Biochemist: The starting design is a 63-residue minibinder: MKYKRIKAKAIKEGDITFVELSEESKKEFGDSPLILQQDLPKDKEVEIEITDKGVITSIVKIN

Its target is urease accessory protein UreD, possibly just one domain of it: MSLAEQIEQQQDDAGWSAHLQLRFVQRDGVTRLGAWKHFGPLLVQRPFYPEGAPCHVYVLHPPGGIVAGDRLELDIHLEPGSHALLTMPGASKFYRSIGPTARLAQRFHLAAGSTLEWLPQDSIFFSGARASLASRFTLEPGARLLAWETLCLGRPVMHERFDHGALDSLLHIELPDEVGLHERLRLEGGHLGKLGGHPLLATFCAAPANQAVLEQVRPLLDELGNPAGATLLGSLLVIRVLDHDNQHLQRTLQRLWHVLRPAILGLPACPPRIWAT

Predicted structure:
Amino acid sequence: MSLAEQIEQQQDDAGWSAHLQLRFVQRDGVTRLGAWKHFGPLLVQRPFYPEGAPCHVYVLHPPGGIVAGDRLELDIHLEPGSHALLTMPGASKFYRSIGPTARLAQRFHLAAGSTLEWLPQDSIFFSGARASLASRFTLEPGARLLAWETLCLGRPVMHERFDHGALDSLLHIELPDEVGLHERLRLEGGHLGKLGGHPLLATFCAAPANQAVLEQVRPLLDELGNPAGATLLGSLLVIRVLDHDNQHLQRTLQRLWHVLRPAILGLPACPPRIWAT
Amino acid sequence: MKYKRIKAKAIKEGDITFVELSEESKKEFGDSPLILQQDLPKDKEVEIEITDKGVITSIVKIN
């Protein structure tokens, strides 16, 4: 443990701190995980290349859950021309809190012409969890993004409703010379009216998109029996899906990705093997 | 599924701004399933895009 890590841990009386910093560098047409640093239990598995040039990485949180007062930070930097696909083998679980808020901050910097695919598993908020999420994606010119966020309130498979607790989620997507997306979702336990009573919300953002991409996406959403929609904000596509079933929602996101990856990145879909397990 | 762009009101309650549908719009679309908060000017009219199942996909214009 470095001296800086020791000092940070001494300053955190409310819970554990974790920080993961990753930097991706393109060399000779292949993206490699360059310098990376970690403090606490946020880690990555060794990068792998099932389709050649893009760097695939699994982000891990071995404790398996986030407890009251924990602070987790993820900083991802893609250098010019690099392409990384990041996913997770399992869901992030936020446990009940008697008061302190667990905090997750995720920052993604996409340098010129770089490509990020951020395709994590669900974030599951047990009843009584208190959580603050902040995700920020900053795109330089020519950068490309496929990113989703899945919020699961309570544990529907266990017939647990999110009757207690609080969630405050910020999502910022900054595009060059465009407004982008800047939103906050604030939920109190027992009051899911903002989600129409649905315990599951996914937001899938993609850039650069256009009207033709929007027209490919909307018919897929029309086939759903659950509430969904998509809007194009300049070059940013924003998709919302509300659901009651975790597996159905995951399949929906993967179907959307199968359409969006060719349309936006010009690459055929090559799904991570862990999505099938 | 049909999309409409409708006017709605940005309502400030304390330090939080909500997008609130008119009572007539609530009858047609139901209560909005998403509440979008932005650093909006006080009590501004906004234009949102909403589906016939009441999903607000985004704020598309601030007047």
């Amino acid at each position: 443990m470095s001296l800086a890590e020791q000092i940070e841990q001494q300053q955190d009386d409310a819970g554990w701190s974790a920080h993961l910093q990753l930097r991706f560098v393109q060399r000779d047409g292949v993206t490699r995980l360059g310098a990376w640093k970690h403090f606490g239990p946020l880690l990555v598995q060794r990068p792998f290349y099932p389709e050649g040039a893009p760097c695939h990485v699994y982000v891990l949180h071995p404790p398996g859950g986030i407890v009251a007062g924990d602070r987790l930070e993820l900083d991802i930097h893609l250098e010019p021309g690099s392409h990384a696909l990041l996913t997770m083998p399992g869901a992030s679980k936020f446990y009940r809190s008697i008061g302190p808020t667990a905090r997750l901050a995720q920052r993604f910097h996409l340098a010129a012409g770089s490509t990020l695919e951020w395709l994590p598993q669900d974030s599951i908020f047990f009843s009584g969890a208190r959580a603050s999420l902040a995700s920020r994606f900053t795109l330089e010119p020519g950068a490309r993004l496929l990113a989703w966020e899945t919020l699961c309130l309570g544990r529907p498979v266990m017939h647990e409703r999110f009757d207690h607790g609080a969630l405050d989620s910020l999502l910022h997507i900054e595009l060059p010379d465009e407004v982008g997306l800047h939103e906050r979702l604030r939920l109190e336990g027992g009051h899911l009216g903002k989600l129409g009573g649905h315990p599951l919300l996914a937001t899938f953002c993609a850039a650069p998109a256009n009207q033709a991409v929007l027209e490919q996406v909307r018919p897929l959403l029309d086939e759903l029996g659950n509430p969904a929609g998509a809007t194009l904000l300049g070059s940013l596509l924003v998709i919302r899906v509300l659901d009651h079933d975790n597996q159905h929602l995951q399949r929906t996101l993967q179907r959307l990705w199968h359409v969006l990856r060719p349309a936006i990145l010009g690459l055929p879909a090559c799904p991570p093997r862990i999505w099938a397990t | 599924m049909k999309y409409k762009r409708i006017k709605a009101k940005a309502i400030k309650e304390g330090d939080i701004t909500f997008v609130e549908l008119s009572e007539e719009s609530k009858k047609e679309f139901g209560d909005s399933p998403l509440i979008l908060q932005q650093d909006l000017p006080k009590d501004k009219e906004v234009e949102i895009e909403i589906t016939d199942k009441g999903v607000i996909t985004s704020i598309v214009k601030i007047n």

How does the design sit?

Structural biologist: Every structure and binding effect here is computed, not measured. Binder Y3, E49, T57 and S58 lie along the target strand around G229 to L233, and E49 forms a salt bridge with the target's helical R218. A binder loop, from P33 to Q38, meets target H182, R184, K194 and L195. Throughout, three-digit positions belong to the target and the rest to the binder.

Biochemist: Which binds more tightly, the starting baseline or a mutant with L36F and T51N?

Structural biologist: The baseline, by prediction. L36 only grazes E183, R184 and R240, as T51 does A228 and G229. The mutant cannot be placed reliably, so contacts don't reveal which replacement hurts.

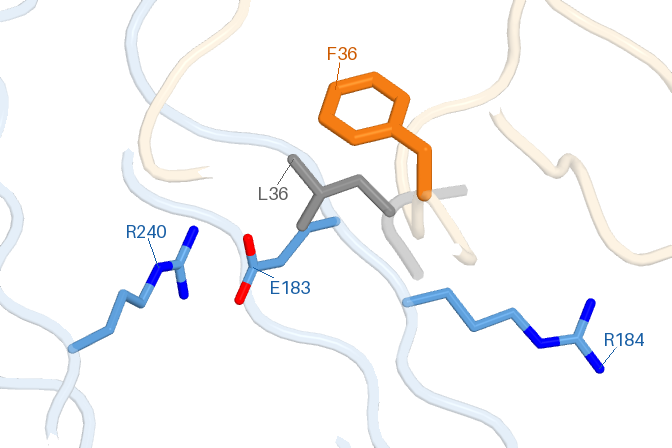
L36F laid onto the baseline pose, with the old side chain gray, the new one orange, and target E183, R184 and R240 blue. Here and below, any dashes link polar atoms that lie close in one sampled model; a bond that most other predictions lack is treated as absent in the text.

Biochemist: Is T57Y likely to gain or lose affinity?

Structural biologist: It is predicted to lose. T57 rests against G229 and A230 and hydrogen-bonds to T231 and, through its backbone, R240. The mutant has no dependable pose; tyrosine may be too bulky for this spot.

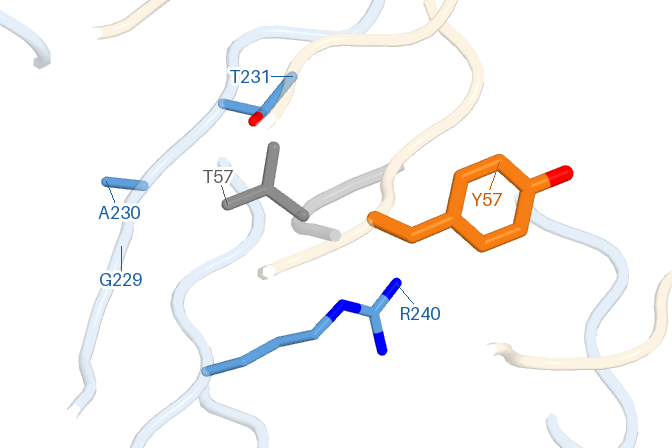
T57Y with target G229, A230, T231 and R240.

Biochemist: Can I order Q38N with T51N without worrying about binding?

Structural biologist: No, predicted binding drops sharply. Q38 leans on H182 and hydrogen-bonds to its backbone, while T51 hardly reaches the target. Without a trustworthy mutant pose, the cause stays open.

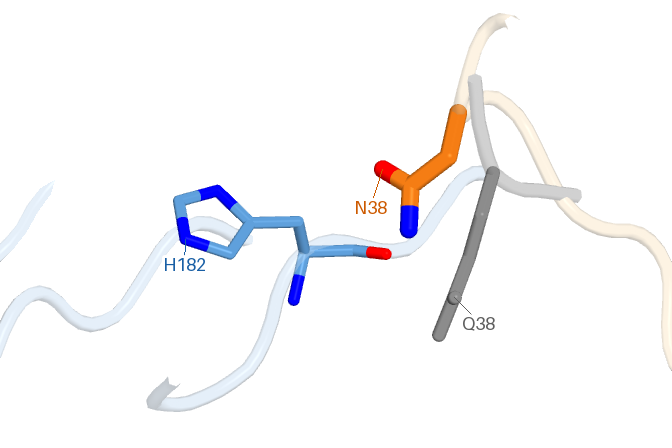
Q38N laid onto the baseline pose beside target H182.

Biochemist: How does I16D with I56L compare with the baseline?

Structural biologist: They look equivalent in the predictions, so the baseline stays. Position 16 trades packing against R186 for salt bridges to R186 and K194, and position 56 skims R240 either way. The binder loop also gains contacts, with no evident net benefit.

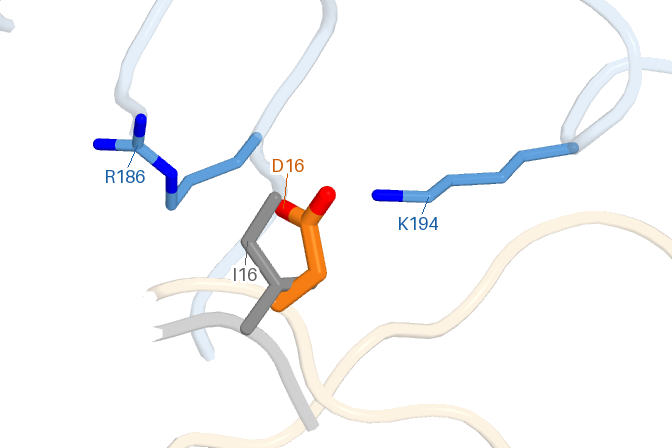
I16D with target R186 and K194, the old binder laid onto the new pose.

Biochemist: Should L36A with E49L gain or lose affinity?

Structural biologist: A large loss is predicted, and no reliable pose emerges. Leucine cannot reproduce E49's salt bridge to R218 or hydrogen bond to T231. That is a plausible cause, though shortening L36 may contribute.

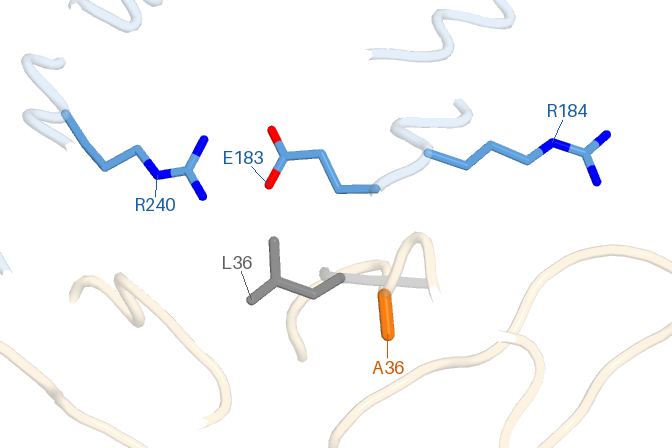
L36A laid onto the baseline pose near target E183, R184 and R240.

Biochemist: Is K53H with S58E safe to order?

Structural biologist: No, binding is expected to fall steeply. K53 hydrogen-bonds to the G225 backbone, and S58 nestles against T231 and L233. A larger, charged glutamate may fit poorly there, but the mutant's placement is uncertain and either replacement could be responsible.

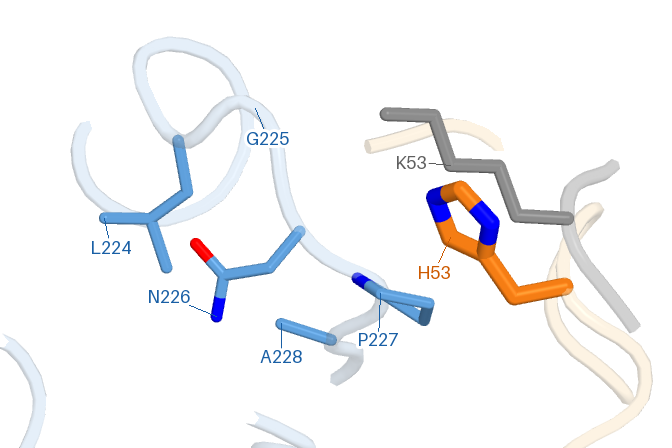
K53H laid onto the baseline pose beside target L224 to A228.

Biochemist: Which binds more tightly, L36F with V55L or the baseline?

Structural biologist: The mutant is predicted to, and it becomes the baseline. Where L36 made only glancing contact, F36 presses against L201, R240 and L242. L55 covers P227 and A228 as valine did, while M1 and T57 lose some packing. Better hydrophobic filling may explain the gain, but neither replacement can take sole credit.

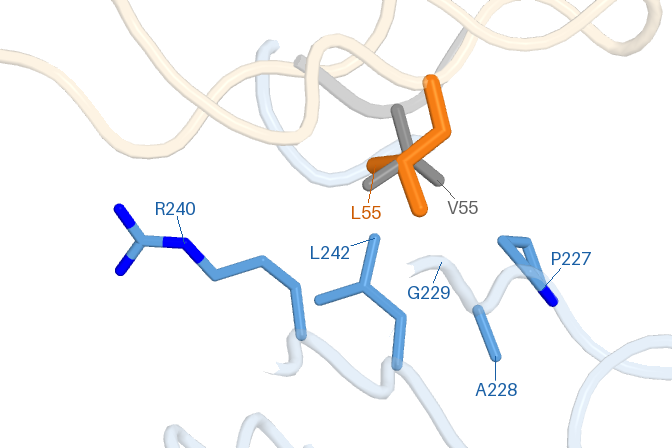
V55L with target P227, A228, G229, R240 and L242.

Biochemist: Would F36P with I48V gain or lose affinity?

Structural biologist: Probably neither; predicted affinity holds, and the baseline keeps F36 and I48. Proline retains R240 and touches E183 in place of L201 and L242. Position 48 has no lasting target contact either way. This suggests the aromatic ring is not essential.

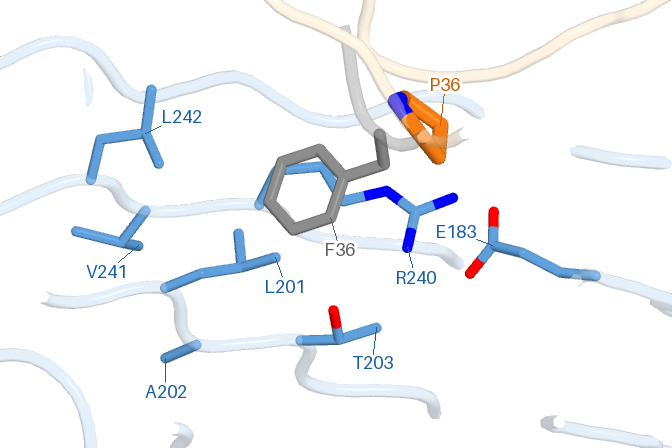
F36P with target E183, L201, R240 and L242.

Biochemist: Can I order Q38N alone without losing binding?

Structural biologist: Yes, predicted binding improves, and N38 is carried forward. In the baseline, Q38 touches E183 and pairs backbone to backbone with R184. Asparagine keeps that pairing, lies against L185 and R186, and hydrogen-bonds to the R186 backbone, while D39 gains packing against R186. The shorter amide seems to suit this target strand. That casts suspicion on its earlier partner T51N, although the baseline also differs.

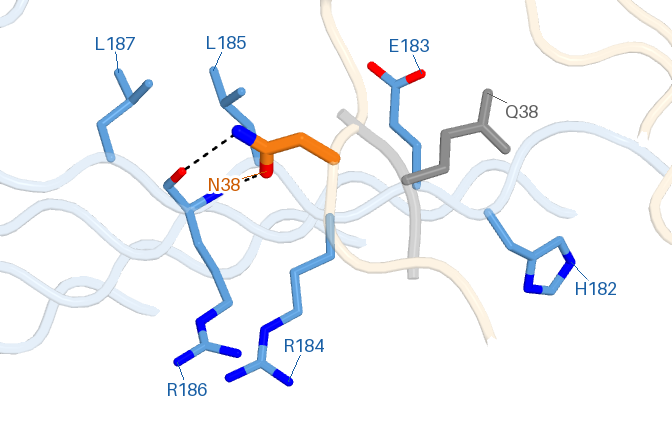
Q38N beside target H182 to L187.

Biochemist: Between R5M with L34Q and the baseline, which is tighter?

Structural biologist: The baseline, as modelled. Methionine loses R5's hydrogen bond to the L232 backbone. L34, now nestled among L195, P227 and L242, gives way to a glutamine with just a backbone bond to K194, and F36 loses L201 and L242. Either the missing hydrogen bond or the thinner hydrophobic contact could matter.

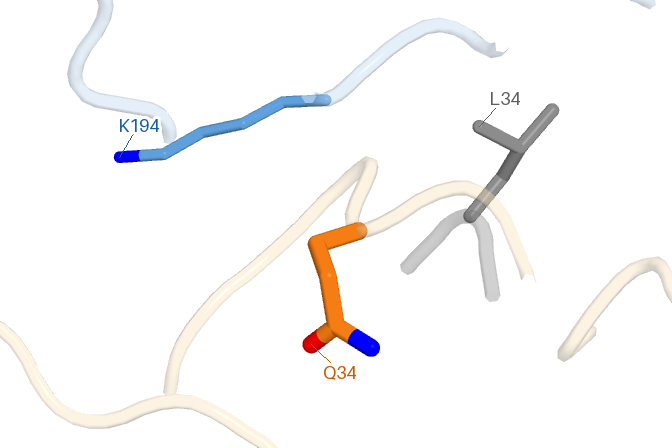
L34Q with target K194, the old binder laid onto the new pose.

Biochemist: Does affinity rise or fall with L34V and D39H?

Structural biologist: It is predicted to fall. V34 bonds to the K194 backbone but lacks leucine's packing. H39 merely brushes H182 and R184, whereas D39 forms salt bridges with R184 and R186. A new bridge from D15 to R186 apparently doesn't compensate.

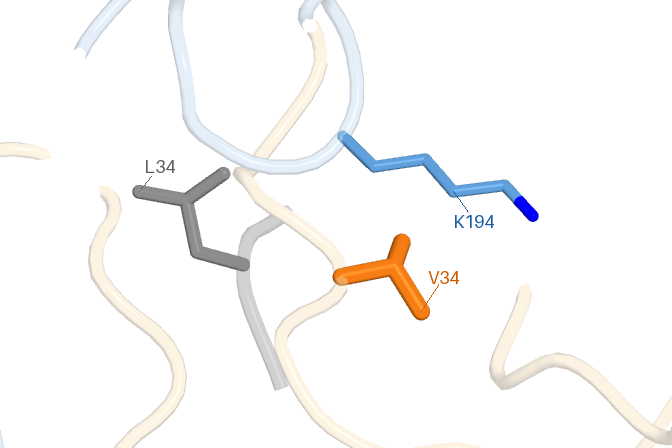
L34V with target K194, the old binder laid onto the new pose.

Biochemist: Could I order D39T and keep binding?

Structural biologist: No, expect a drop. Threonine still touches R184 but forfeits the salt bridges to R184 and R186, even as D15 picks up R186. A carboxylate seems useful beside these arginines.

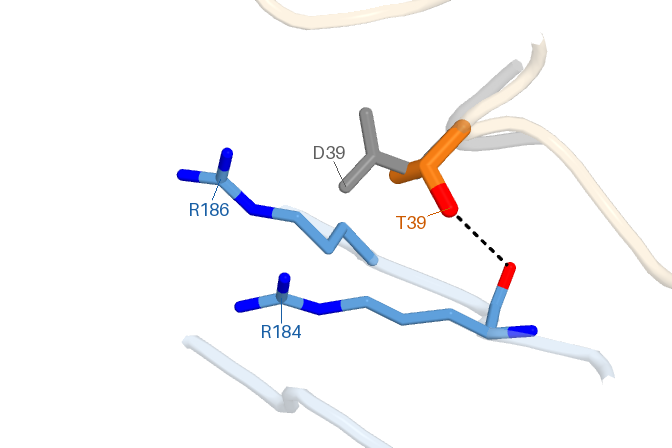
D39T with target R184 and R186.

Biochemist: Compare I16D alone with the baseline: which binds more tightly?

Structural biologist: The mutant, by prediction, so it is the new baseline. On the binder's second strand, isoleucine's packing against R186 becomes a salt bridge, plausibly a better match for arginine. D39 swaps its R184 salt bridge for a hydrogen bond to that residue's backbone. The earlier neutral result may reflect I56L or the different baseline.

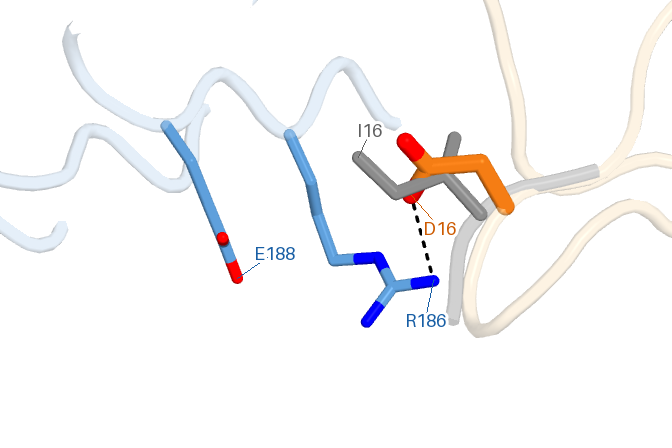
I16D with target R186 and E188.

Biochemist: Is Q37L likely to gain or lose?

Structural biologist: It loses predicted affinity. Q37 lies against E183, while leucine scarcely reaches R184, and F36 loses L242. D39 regains salt bridges but drops its bond to the R184 backbone. A polar side chain probably suits this charged stretch better.

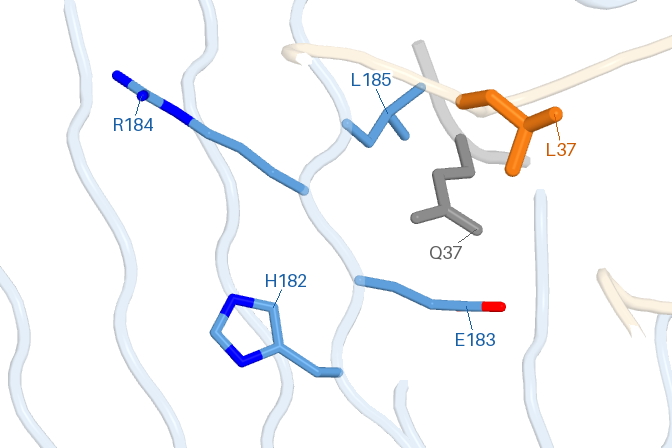
Q37L beside target H182 to L185.

Biochemist: Can I safely order L34V with D39E?

Structural biologist: No, computed binding is far weaker. V34 only skims K194 and L195, giving up leucine's hydrophobic patch. E39 loses the bond to the R184 backbone, and N38 loses L185. Charge alone may not suffice at 39, but the two effects can't be separated.

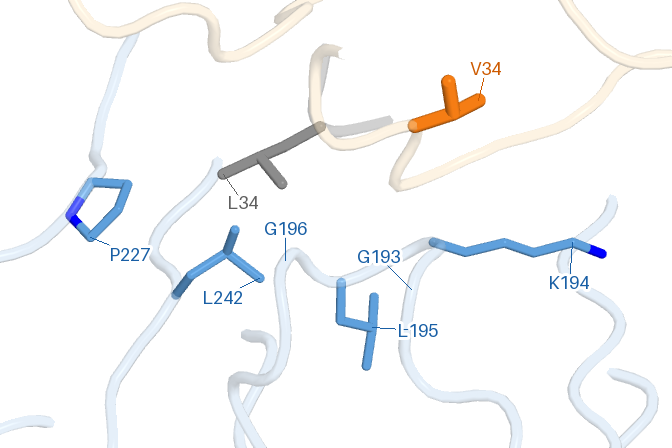
L34V with target K194, L195, P227 and L242.

Biochemist: Which is tighter, L55I or the baseline?

Structural biologist: The predictions favor the baseline. Both side chains sit against P227 and A228, so the contacts don't explain it. Perhaps branching next to the backbone, which isoleucine shares with valine, fits this loop less well.

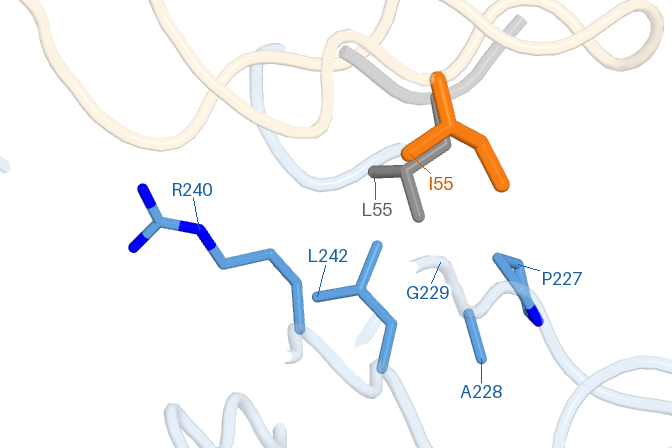
L55I with target P227, A228, G229, R240 and L242.

Biochemist: Would D39N with S58N gain or lose affinity?

Structural biologist: A loss is expected. N39 no longer holds R184 or any other target residue steadily. N58 adds a hydrogen bond to T231 but leaves L233. The pose also shifts, costing R5 its bond to L232 and L34 its contact with P227, so the cause is hard to localize.

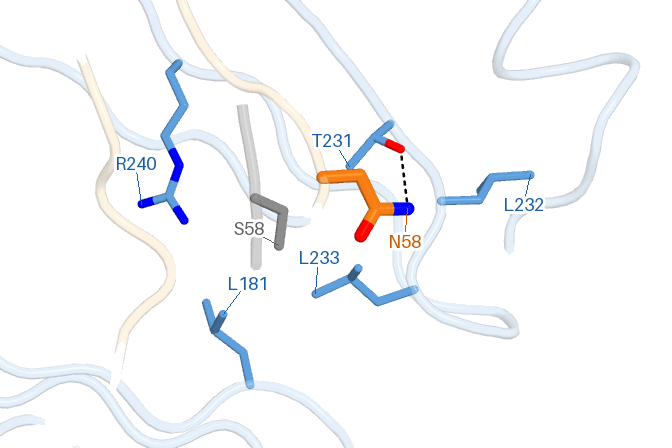
S58N with target L181, T231, L232, L233 and R240.

Biochemist: Can I order I35T with L55Y without risking binding?

Structural biologist: No, predicted binding drops. T35 keeps the backbone bond to K194 and adds packing there, and Y55 extends beyond P227 and A228 to R240 and L242. However, L34 loses L195, D39 its bond to R184, and S58 its contact with L233. The local gains seem to come at the expense of the wider fit.

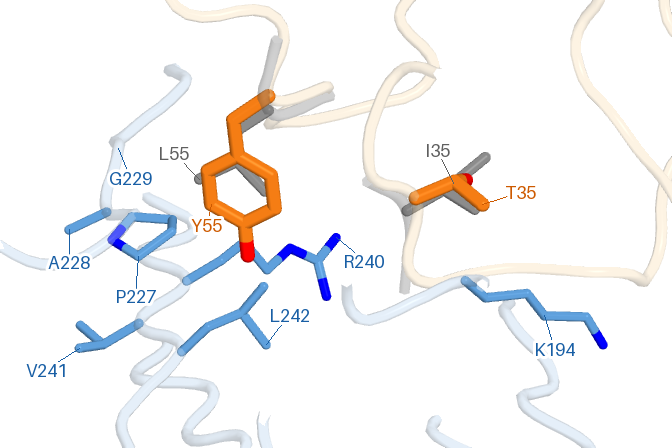
L55Y and I35T with target K194, P227, A228, R240 and L242.

Biochemist: Which design comes out best overall?

Structural biologist: The one carrying I16D, L36F, Q38N and V55L, with a confidently modelled interface and far better predicted binding than the start: MKYKRIKAKAIKEGDDTFVELSEESKKEFGDSPLIFQNDLPKDKEVEIEITDKGLITSIVKIN

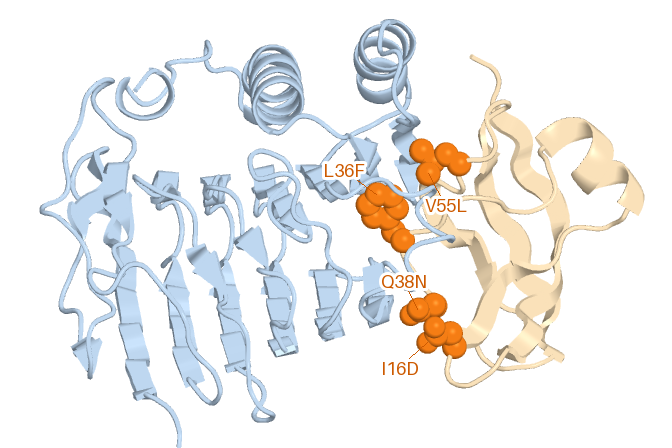
The whole final complex, with the target pale blue, the binder pale orange, and side chains that differ from the start as orange spheres.

Biochemist: So what does this target want from a binder?

Structural biologist: The predictions favor polar partners along target E183 to R186: aspartate at 16 for R186, glutamine at 37, and the short asparagine and aspartate at 38 and 39, which bond to the strand's backbone. Over target L195, L201, P227 and L242, they favor hydrophobic side chains, with leucines at 34 and 55 and phenylalanine at 36, though proline appears tolerated there. Around R218 and G229 to L233, they favor keeping R5, acidic E49, and small T57 and S58, alongside the untested Y3.

Single replacements argue against tyrosine at 57, leucine at 37, threonine at 39 and isoleucine at 55. Paired ones warn, less conclusively, against asparagine at 51, a shorter or polar residue at 34, and a larger one at 58. Added contacts alone are a poor guide, since a mutant can gain them in one place and lose others across the interface.